Mutating a minibinder against a Shewanella tetratricopeptide repeat protein

The target is a tetratricopeptide repeat protein from Shewanella, or possibly one domain of it: MFKVYAFLVTLLLTLVTGHVNAASEYEQAIAAANEGNYKAAYQVASMLDNGRHVDEDKVAAIEWYTKSARMGYSQAQSMLGFKYAMGTGVEKDMKTAYAWFSVALSNGHEISEQYQQKAAKDLSAKELEVAKDMAEKWSAAYKVSKVD

The starting binder has this sequence: MSLFDDDDDDDYREYVREVLRATMDEESRREFLRIIASFENPDEAADFVQIRLWFLRPDDGSEPIDLGGFTEEEAEKLLKAFREELEELEERRQ

Co-folded model of the target and the binder:
Amino acid sequence: MFKVYAFLVTLLLTLVTGHVNAASEYEQAIAAANEGNYKAAYQVASMLDNGRHVDEDKVAAIEWYTKSARMGYSQAQSMLGFKYAMGTGVEKDMKTAYAWFSVALSNGHEISEQYQQKAAKDLSAKELEVAKDMAEKWSAAYKVSKVD
Amino acid sequence: MSLFDDDDDDDYREYVREVLRATMDEESRREFLRIIASFENPDEAADFVQIRLWFLRPDDGSEPIDLGGFTEEEAEKLLKAFREELEELEERRQ
Repeated sequence: MFKVYAFLVTLLLTLVTGHVNAASEYEQAIAAANEGNYKAAYQVASMLDNGRHVDEDKVAAIEWYTKSARMGYSQAQSMLGFKYAMGTGVEKDMKTAYAWFSVALSNGHEISEQYQQKAAKDLSAKELEVAKDMAEKWSAAYKVSKVD
Repeated sequence: MSLFDDDDDDDYREYVREVLRATMDEESRREFLRIIASFENPDEAADFVQIRLWFLRPDDGSEPIDLGGFTEEEAEKLLKAFREELEELEERRQ
């Protein structure tokens, strides 16, 4: 009788472990992101954005893209610019889009110069002045970290 | 695009060629392909392509193209197609 109960408990834990492995991908990415891994923060954002391993949540995805972008990941900075240009998960804001594309460019994401220029076409001269000021301040703040 | 049928690799190759045709010159195409090929995560490569498609959208007031998210399998097939096109482009370098 006790051996049968022990077997059933072991079998149940094995089945739960299978479920945890799927959710574990998402939780492992969060843990790595919280330790400063900017690509892991991007992976969390992508899972939320696309509903992989977790229910889709585009607003939460923006928060994780922002975390990755603030750590200096230029792909996240370019994606965040795109999200603000489209208004996906955030209210559309072409000044903010311009600024994030500029930050990506400052971190070596050279194709973002073209995206920056596209965003500028939707800005009045006054708005562009504001966006360039944001771009300058954010480019200084969100540089990719180097060992040296 | 509805061309992303899982069983038809030609759809992925044609999609890649359409994106590349929208790039103005051969050296820009090579650089775009090199960046895509450098991503280890296929989802990042697919995201990079999505942003490029937004850039190429005519500024005529039409709605932007939003392909939505790619499945992991679709992103892997896209990445494979881009790497194959890069190899072909490098082989034709004369």

All structures and binding outcomes here are computed predictions, and none comes from a laboratory measurement.

Does the E44Q mutant gain or lose predicted affinity compared with the template, meaning the best design so far, here the starting binder? It loses affinity. Glu44, in the binder's third helix, lies against the target's Tyr42 and Tyr73 and forms a hydrogen bond with Tyr73. With glutamine there, the binder cannot be placed reliably on the target. The two side chains have nearly the same shape, so the charged carboxylate, a strong hydrogen bond acceptor, may be what matters.

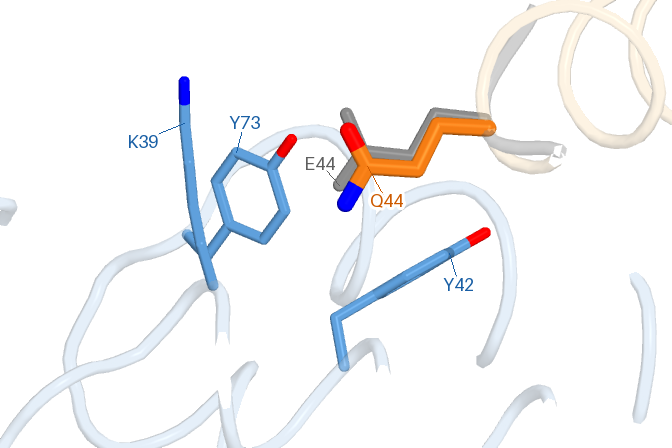
E44Q, with the mutant laid onto the template's pose near target Lys39, Tyr42 and Tyr73; the old side chain is gray, the new one orange and the target's residues blue. The close-ups each come from a single predicted structure, whose polar contacts are dashed; some don't hold up in repeat predictions, and the text doesn't count them.

Does R52H leave the binder's predicted affinity unchanged? No, it increases. The binder's Arg52, also in the third helix, rests on the target's Ile111 and Tyr115 and hydrogen bonds to Gln114. Histidine keeps that packing but makes its hydrogen bond to Tyr115. The binder shifts, adding hydrogen bonds from its Ser28 to the target's Gln114 and from its Asp47 to the target's Ser46, while its Ile35 meets the target's His109. A compact polar ring seems to suit this spot better than a long, charged chain. This mutant becomes the template.

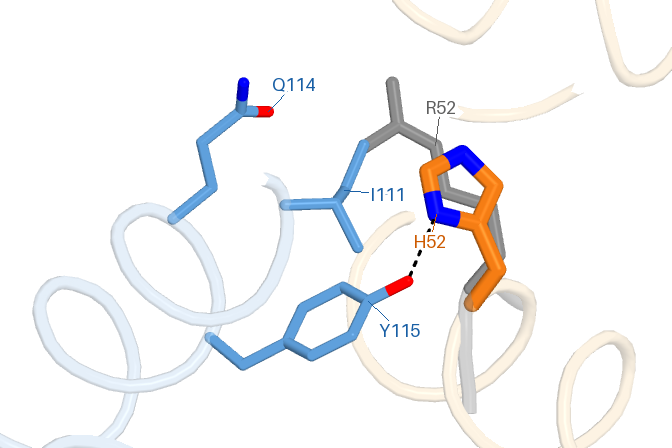
R52H with target Ile111, Gln114 and Tyr115.

Is complex formation predicted to be favoured or disfavoured by F82L? Favoured. The binder's Phe82 sits in its fourth helix and has no lasting contact with the target, nor does the leucine that replaces it. Elsewhere, the binder's Glu72 comes to rest against the target's Arg52, while the contacts just gained by Ser28, Ile35 and Asp47 disappear. These exchanges do not clearly explain the gain, which may arise from how the binder's own helices fit together. F82L joins R52H in the template.

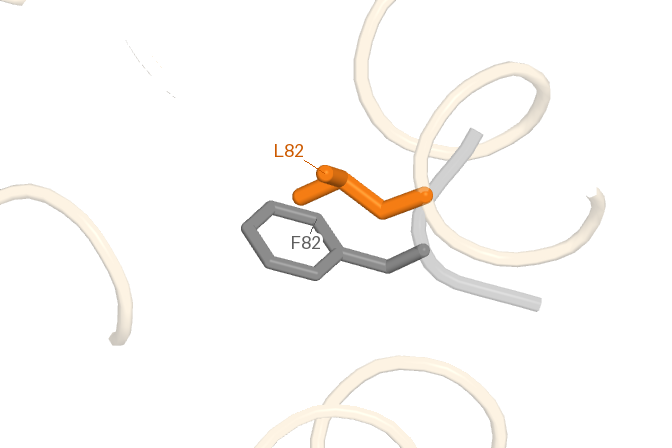
F82L, with no target residue close enough to be drawn.

Does the K77V mutant gain or lose affinity for the target in the model? It loses a great deal. Neither lysine nor valine at this position in the binder's fourth helix touches the target consistently. Yet the binder's Glu44 loses a backbone hydrogen bond with the target's Gln75, and its Ile51 parts from the target's Ser78. Valine branches close to the backbone and is less comfortable in a helix than lysine, so it may disturb the scaffold that presents the binding face. The template keeps Lys77.

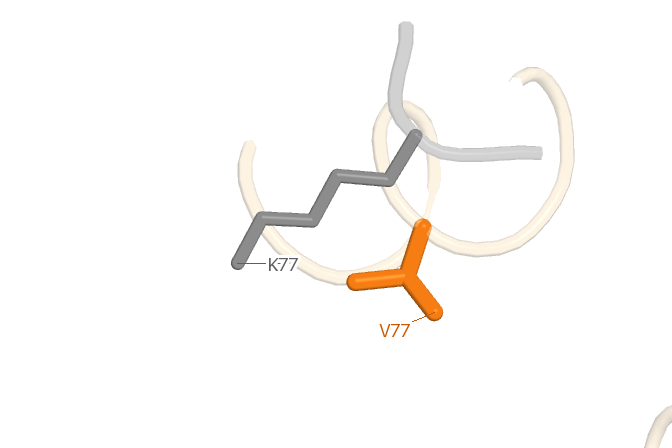
K77V, with no target residue near enough to appear.

Does E44Q, now made in the R52H/F82L template, leave predicted affinity intact? No, it drops sharply. Here the binder's Glu44 touches the target's Tyr42 and Tyr73, hydrogen bonds to Tyr73 and makes the backbone hydrogen bond with Gln75. Glutamine retains only the contact with Tyr42. An amide is apparently a poor substitute for the carboxylate in both backgrounds, and Glu44 stays.

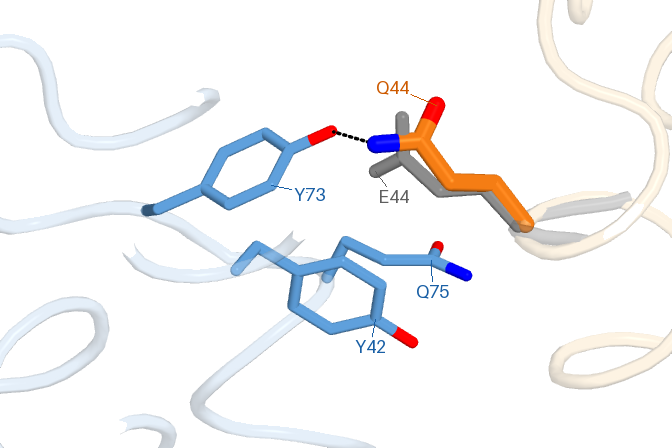
E44Q with target Tyr42, Tyr73 and Gln75.

Does the prediction favour or disfavour complex formation with E72H? It disfavours it. Glu72, in the binder's fourth helix, lies against Arg52 in a target loop, whereas histidine only grazes that arginine. The shorter reach and rigid ring probably make it harder to stay alongside the long arginine side chain. The mutation is dropped.

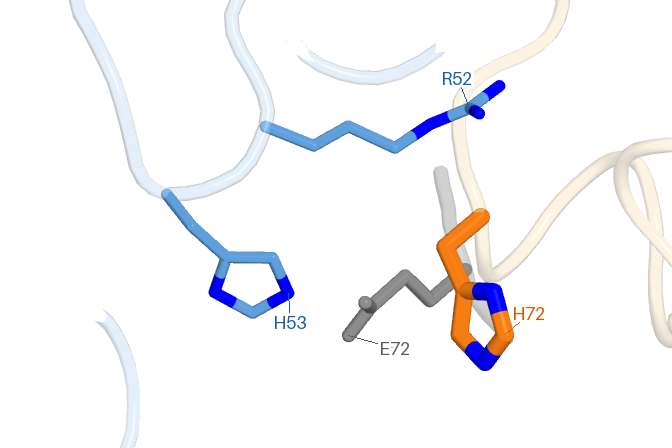
E72H with target Arg52 and His53.

Is the F39V mutant expected to gain or lose affinity? It loses heavily. Phe39 sits in the loop between the binder's second and third helices and leans on the target's Gln75. Valine makes no persistent contact with the target at all. Both residues are hydrophobic, so the likely difference is the reach and broad flat face of the phenyl ring. The template retains Phe39.

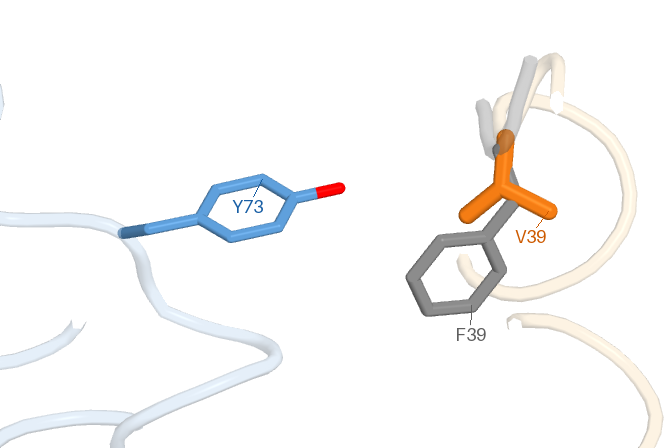
F39V near target Tyr73, with the template laid onto the mutant's pose.

Does computed affinity survive I51V intact? No, it falls. Ile51, in the binder's third helix, nestles among the target's Ser78, Met79, Phe82 and Tyr115. Valine, one carbon smaller, still touches Phe82 and Tyr115 but no longer reaches Ser78 or Met79. The trim seems to loosen the packing with nothing gained in return, and it is not carried forward.

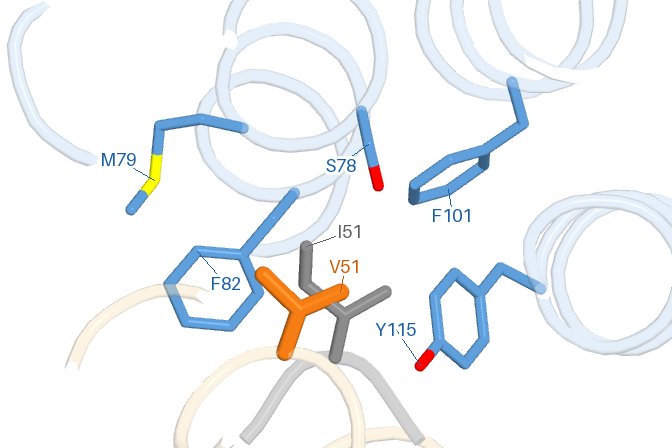
I51V with target Ser78, Met79, Phe82, Phe101 and Tyr115.

Is the modelled complex favoured or disfavoured by D47E? Disfavoured. Asp47, in the binder's third helix, hydrogen bonds to the target's Tyr42 and touches Met79. The longer glutamate bonds instead to the target's Asn50 and brings its negative charge close to the target's Asp49. The binder moves, so that its Phe39 meets the target's Tyr42 and its Phe48 and Phe55 meet the target's Phe82, but its Glu44 lets go of the target's Tyr73 and Gln75. Repulsion between the acids plausibly helps to outweigh the new aromatic contacts. Asp47 remains.

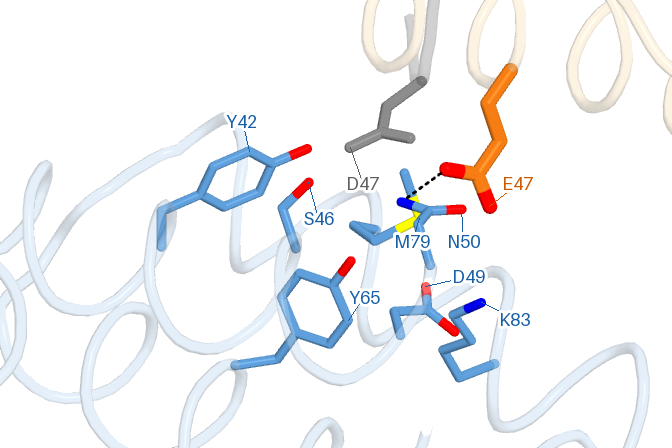
D47E with target Tyr42, Ser46, Asp49, Asn50, Tyr65, Met79 and Lys83.

Does the F55N mutant gain or lose predicted affinity relative to the template? It loses, by a wide margin. Phe55, late in the binder's third helix, lies across the target's Gln114, Tyr115 and Lys118. A tyrosine ring and the carbon stretches of glutamine and lysine offer a good bed for an aromatic side chain. With small, polar asparagine no dependable binding pose emerges, which suggests that this packing anchors the complex. The mutant is set aside.

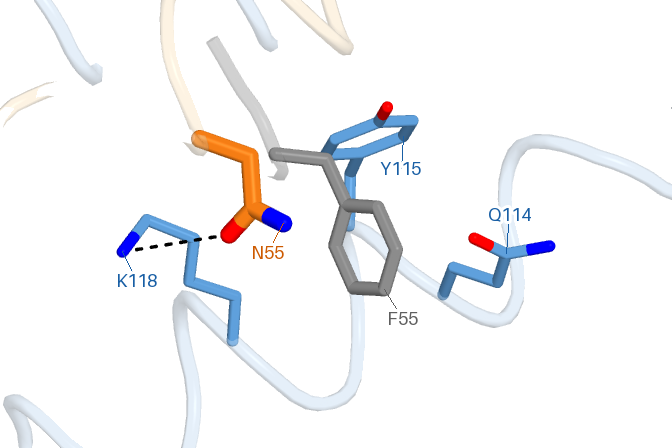
F55N with target Gln114, Tyr115 and Lys118.

Does E72M leave the expected affinity intact? Yes, it is about the same. Methionine lies against the target's Arg52 just as the binder's Glu72 does, although it has no charge. Together with the histidine result, this suggests that a long, flexible side chain matters more here than electrostatic attraction. With no clear gain, the template keeps Glu72.

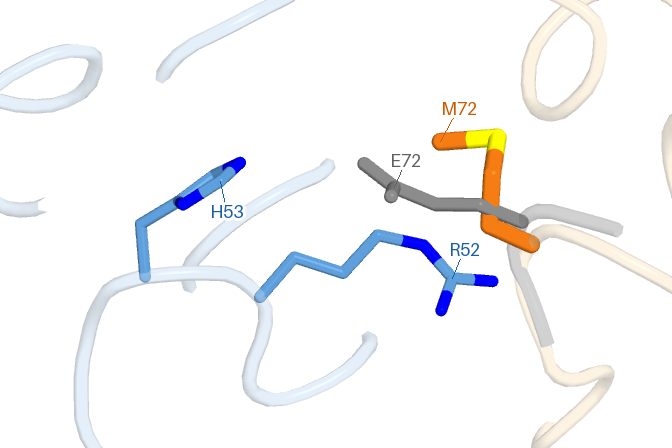
E72M with target Arg52 and His53.

Is complex formation favoured or disfavoured by H52F in the model? Disfavoured. The binder's His52 touches the target's Ile111 and Tyr115 and hydrogen bonds to Tyr115. Phenylalanine keeps the Ile111 contact, but its link to Tyr115 is reduced to a backbone hydrogen bond, and the binder's Trp54 loses a contact with the target's Met86. Aromatic character alone is apparently not enough, and histidine's smaller ring with its polar nitrogens may be the better match. His52 stays.

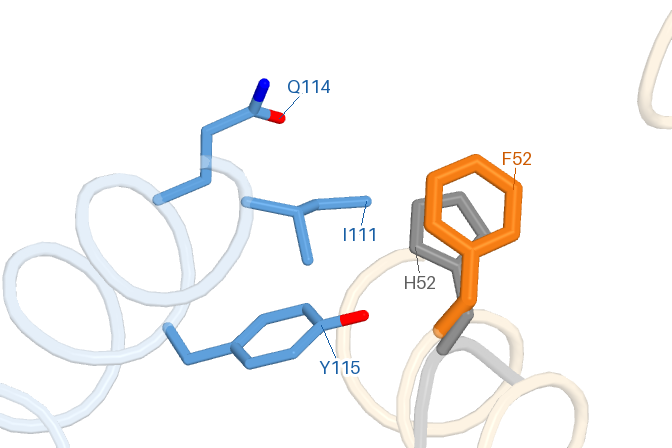
H52F with target Ile111, Gln114 and Tyr115.

Is the E44L mutant predicted to gain or lose affinity? It suffers a large loss. Leucine could in principle lie against the target's Tyr42 and Tyr73, but its side chain cannot hydrogen bond as the binder's Glu44 does, and no trustworthy pose is found. Since glutamine also falls short, neither a neutral polar group nor a hydrophobic one seems able to replace the acid in this template, which is left as it is.

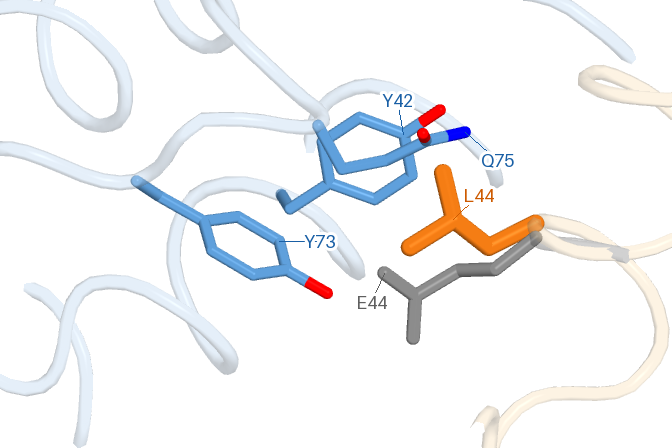
E44L, with the mutant laid onto the template's pose near target Tyr42, Tyr73 and Gln75.

Does F55L preserve the binder's predicted affinity? No, it drops steeply. Leucine touches the same target residues as the binder's Phe55, namely Gln114, Tyr115 and Lys118, and the only contact lost is the packing of the binder's His52 on Tyr115. That small change hardly accounts for so large a fall. Taken with asparagine, the result suggests that the site needs the breadth of an aromatic ring as well as hydrophobicity. Phe55 is kept.

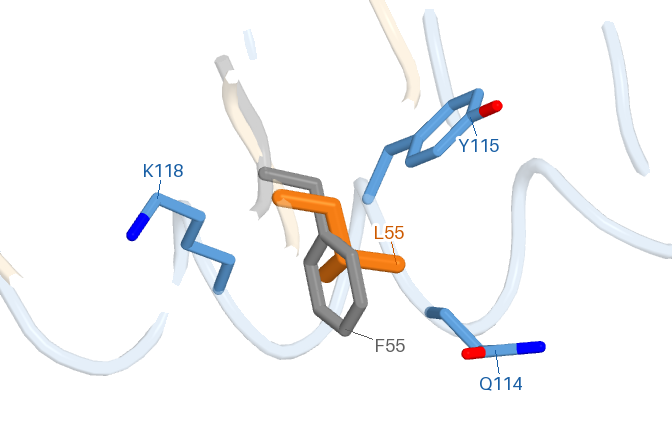
F55L with target Gln114, Tyr115 and Lys118.

Does I51A favour or disfavour formation of the computed complex? It favours it. Of the target residues around the binder's Ile51, alanine keeps Met79 and Phe82 and gives up Ser78 and Tyr115. The binder settles into a different pose, in which its Met24 meets the target's Ile111, its Ile35 meets His109 and its Ser38 hydrogen bonds to Gln75. Its Glu44 releases the target's Tyr73 and Gln75, so those contacts are evidently not required in every pose.

The contrast with valine is instructive. Valine keeps isoleucine's branch next to the backbone and merely sheds contacts, whereas alanine may clear enough room for the binder to reseat itself and engage its second helix more fully. Alanine also suits a helix well. The template now carries I51A/R52H/F82L.

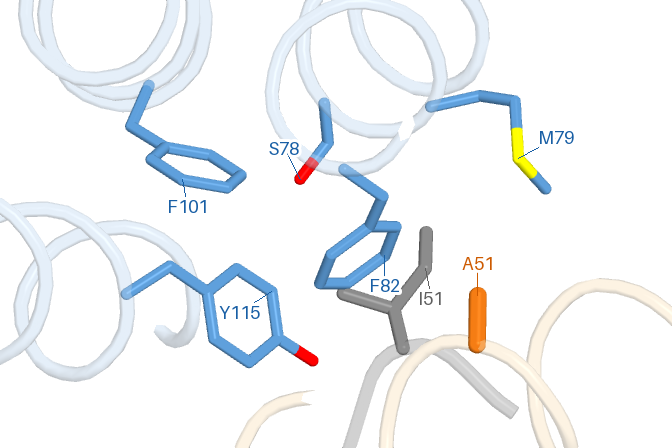
I51A with target Ser78, Met79, Phe82, Phe101 and Tyr115.

Does the D47N mutant gain or lose predicted affinity against this template? Neither, as affinity is roughly conserved. In the new pose, the binder's Asp47 hydrogen bonds to the target's Ser46 and Asn50 and forms a salt bridge with the target's Arg52. Asparagine keeps only the bond to Asn50. The contacts do not explain why this costs so little, though removing a negative charge from the neighbourhood of the target's Asp49 could offset the loss, in keeping with the glutamate result. The template stays with Asp47.

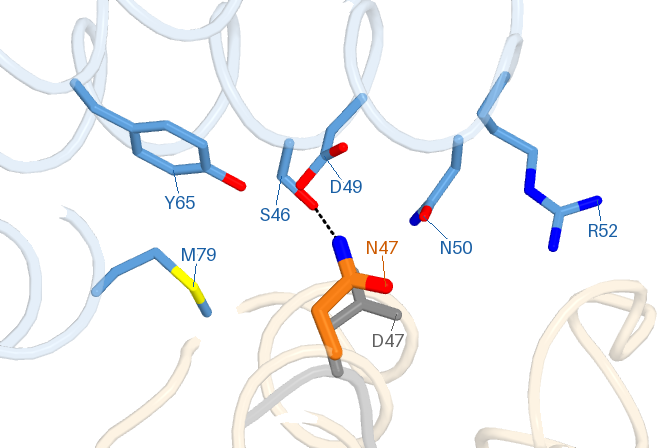
D47N with target Ser46, Asp49, Asn50, Arg52, Tyr65 and Met79.

Does H52V leave modelled affinity intact? No, it falls a long way. The binder's His52 both rests on the target's Tyr115 and hydrogen bonds to it. Valine touches Tyr115 and the target's Phe82 but offers no side-chain hydrogen bond. The binder's Trp54 gains a contact with the target's Met86, while its Phe32 and Phe48 come away from the target's Ile111 and His109, respectively. As with phenylalanine, a purely hydrophobic side chain seems unable to do histidine's job, and the mutation is not kept.

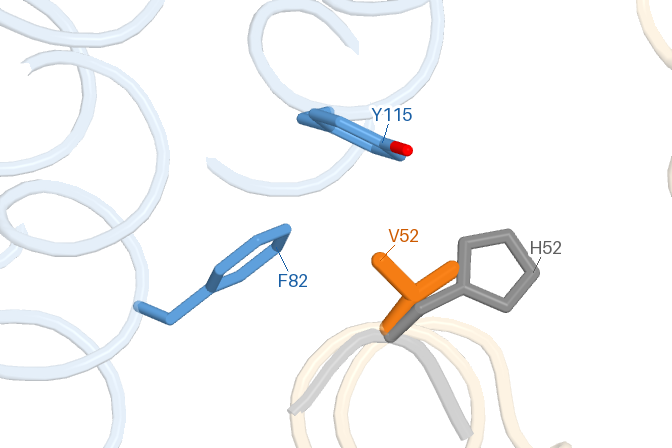
H52V with target Phe82 and Tyr115.

The best design overall is I51A/R52H/F82L, predicted to bind far better than the starting binder and with a confidently modelled interface: MSLFDDDDDDDYREYVREVLRATMDEESRREFLRIIASFENPDEAADFVQAHLWFLRPDDGSEPIDLGGFTEEEAEKLLKALREELEELEERRQ

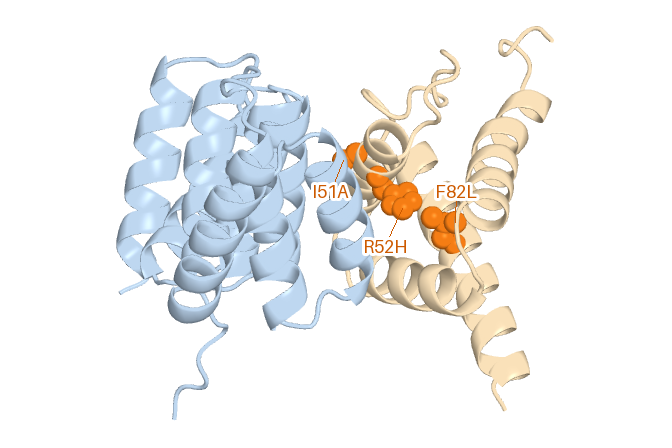
The whole final complex, with the target in pale blue, the binder in pale orange and the side chains that differ from the start as orange spheres.

The predictions favour a binder whose third helix lays aromatic side chains on the target's helices. In the best design, the binder's Phe55 spreads over the target's Phe82, Ala85, Phe101, Tyr115, Lys118 and Ala119, and its Phe48, never mutated, covers Gln75, Ser78, Met79, Phe82 and His109. Between them, the binder does best with a small alanine at position 51, facing the target's Met79 and Phe82, and a histidine at 52 that can both pack on and hydrogen bond to Tyr115. The binder's second helix adds contacts with the target's Gln75, His109, Glu110, Ile111 and Gln114.

Around the target's Tyr42 and Gln75, the predictions favour phenylalanine at binder position 39 and glutamate at 44, although both were tested only before the pose changed with I51A. Position 47 takes a short polar residue, aspartate or asparagine, toward the target's Asn50. In the earlier pose, position 72 accepts a long, flexible glutamate or methionine beside the target's Arg52. Away from the interface, leucine is preferred to phenylalanine at binder position 82, and lysine to valine at 77.

The changes the predictions disfavour are shrinking the binder's Phe39 or Phe55, neutralising Glu44, trimming position 51 only as far as valine, making position 52 purely hydrophobic, placing histidine at 72, and extending an acid from position 47 toward the target's Asp49.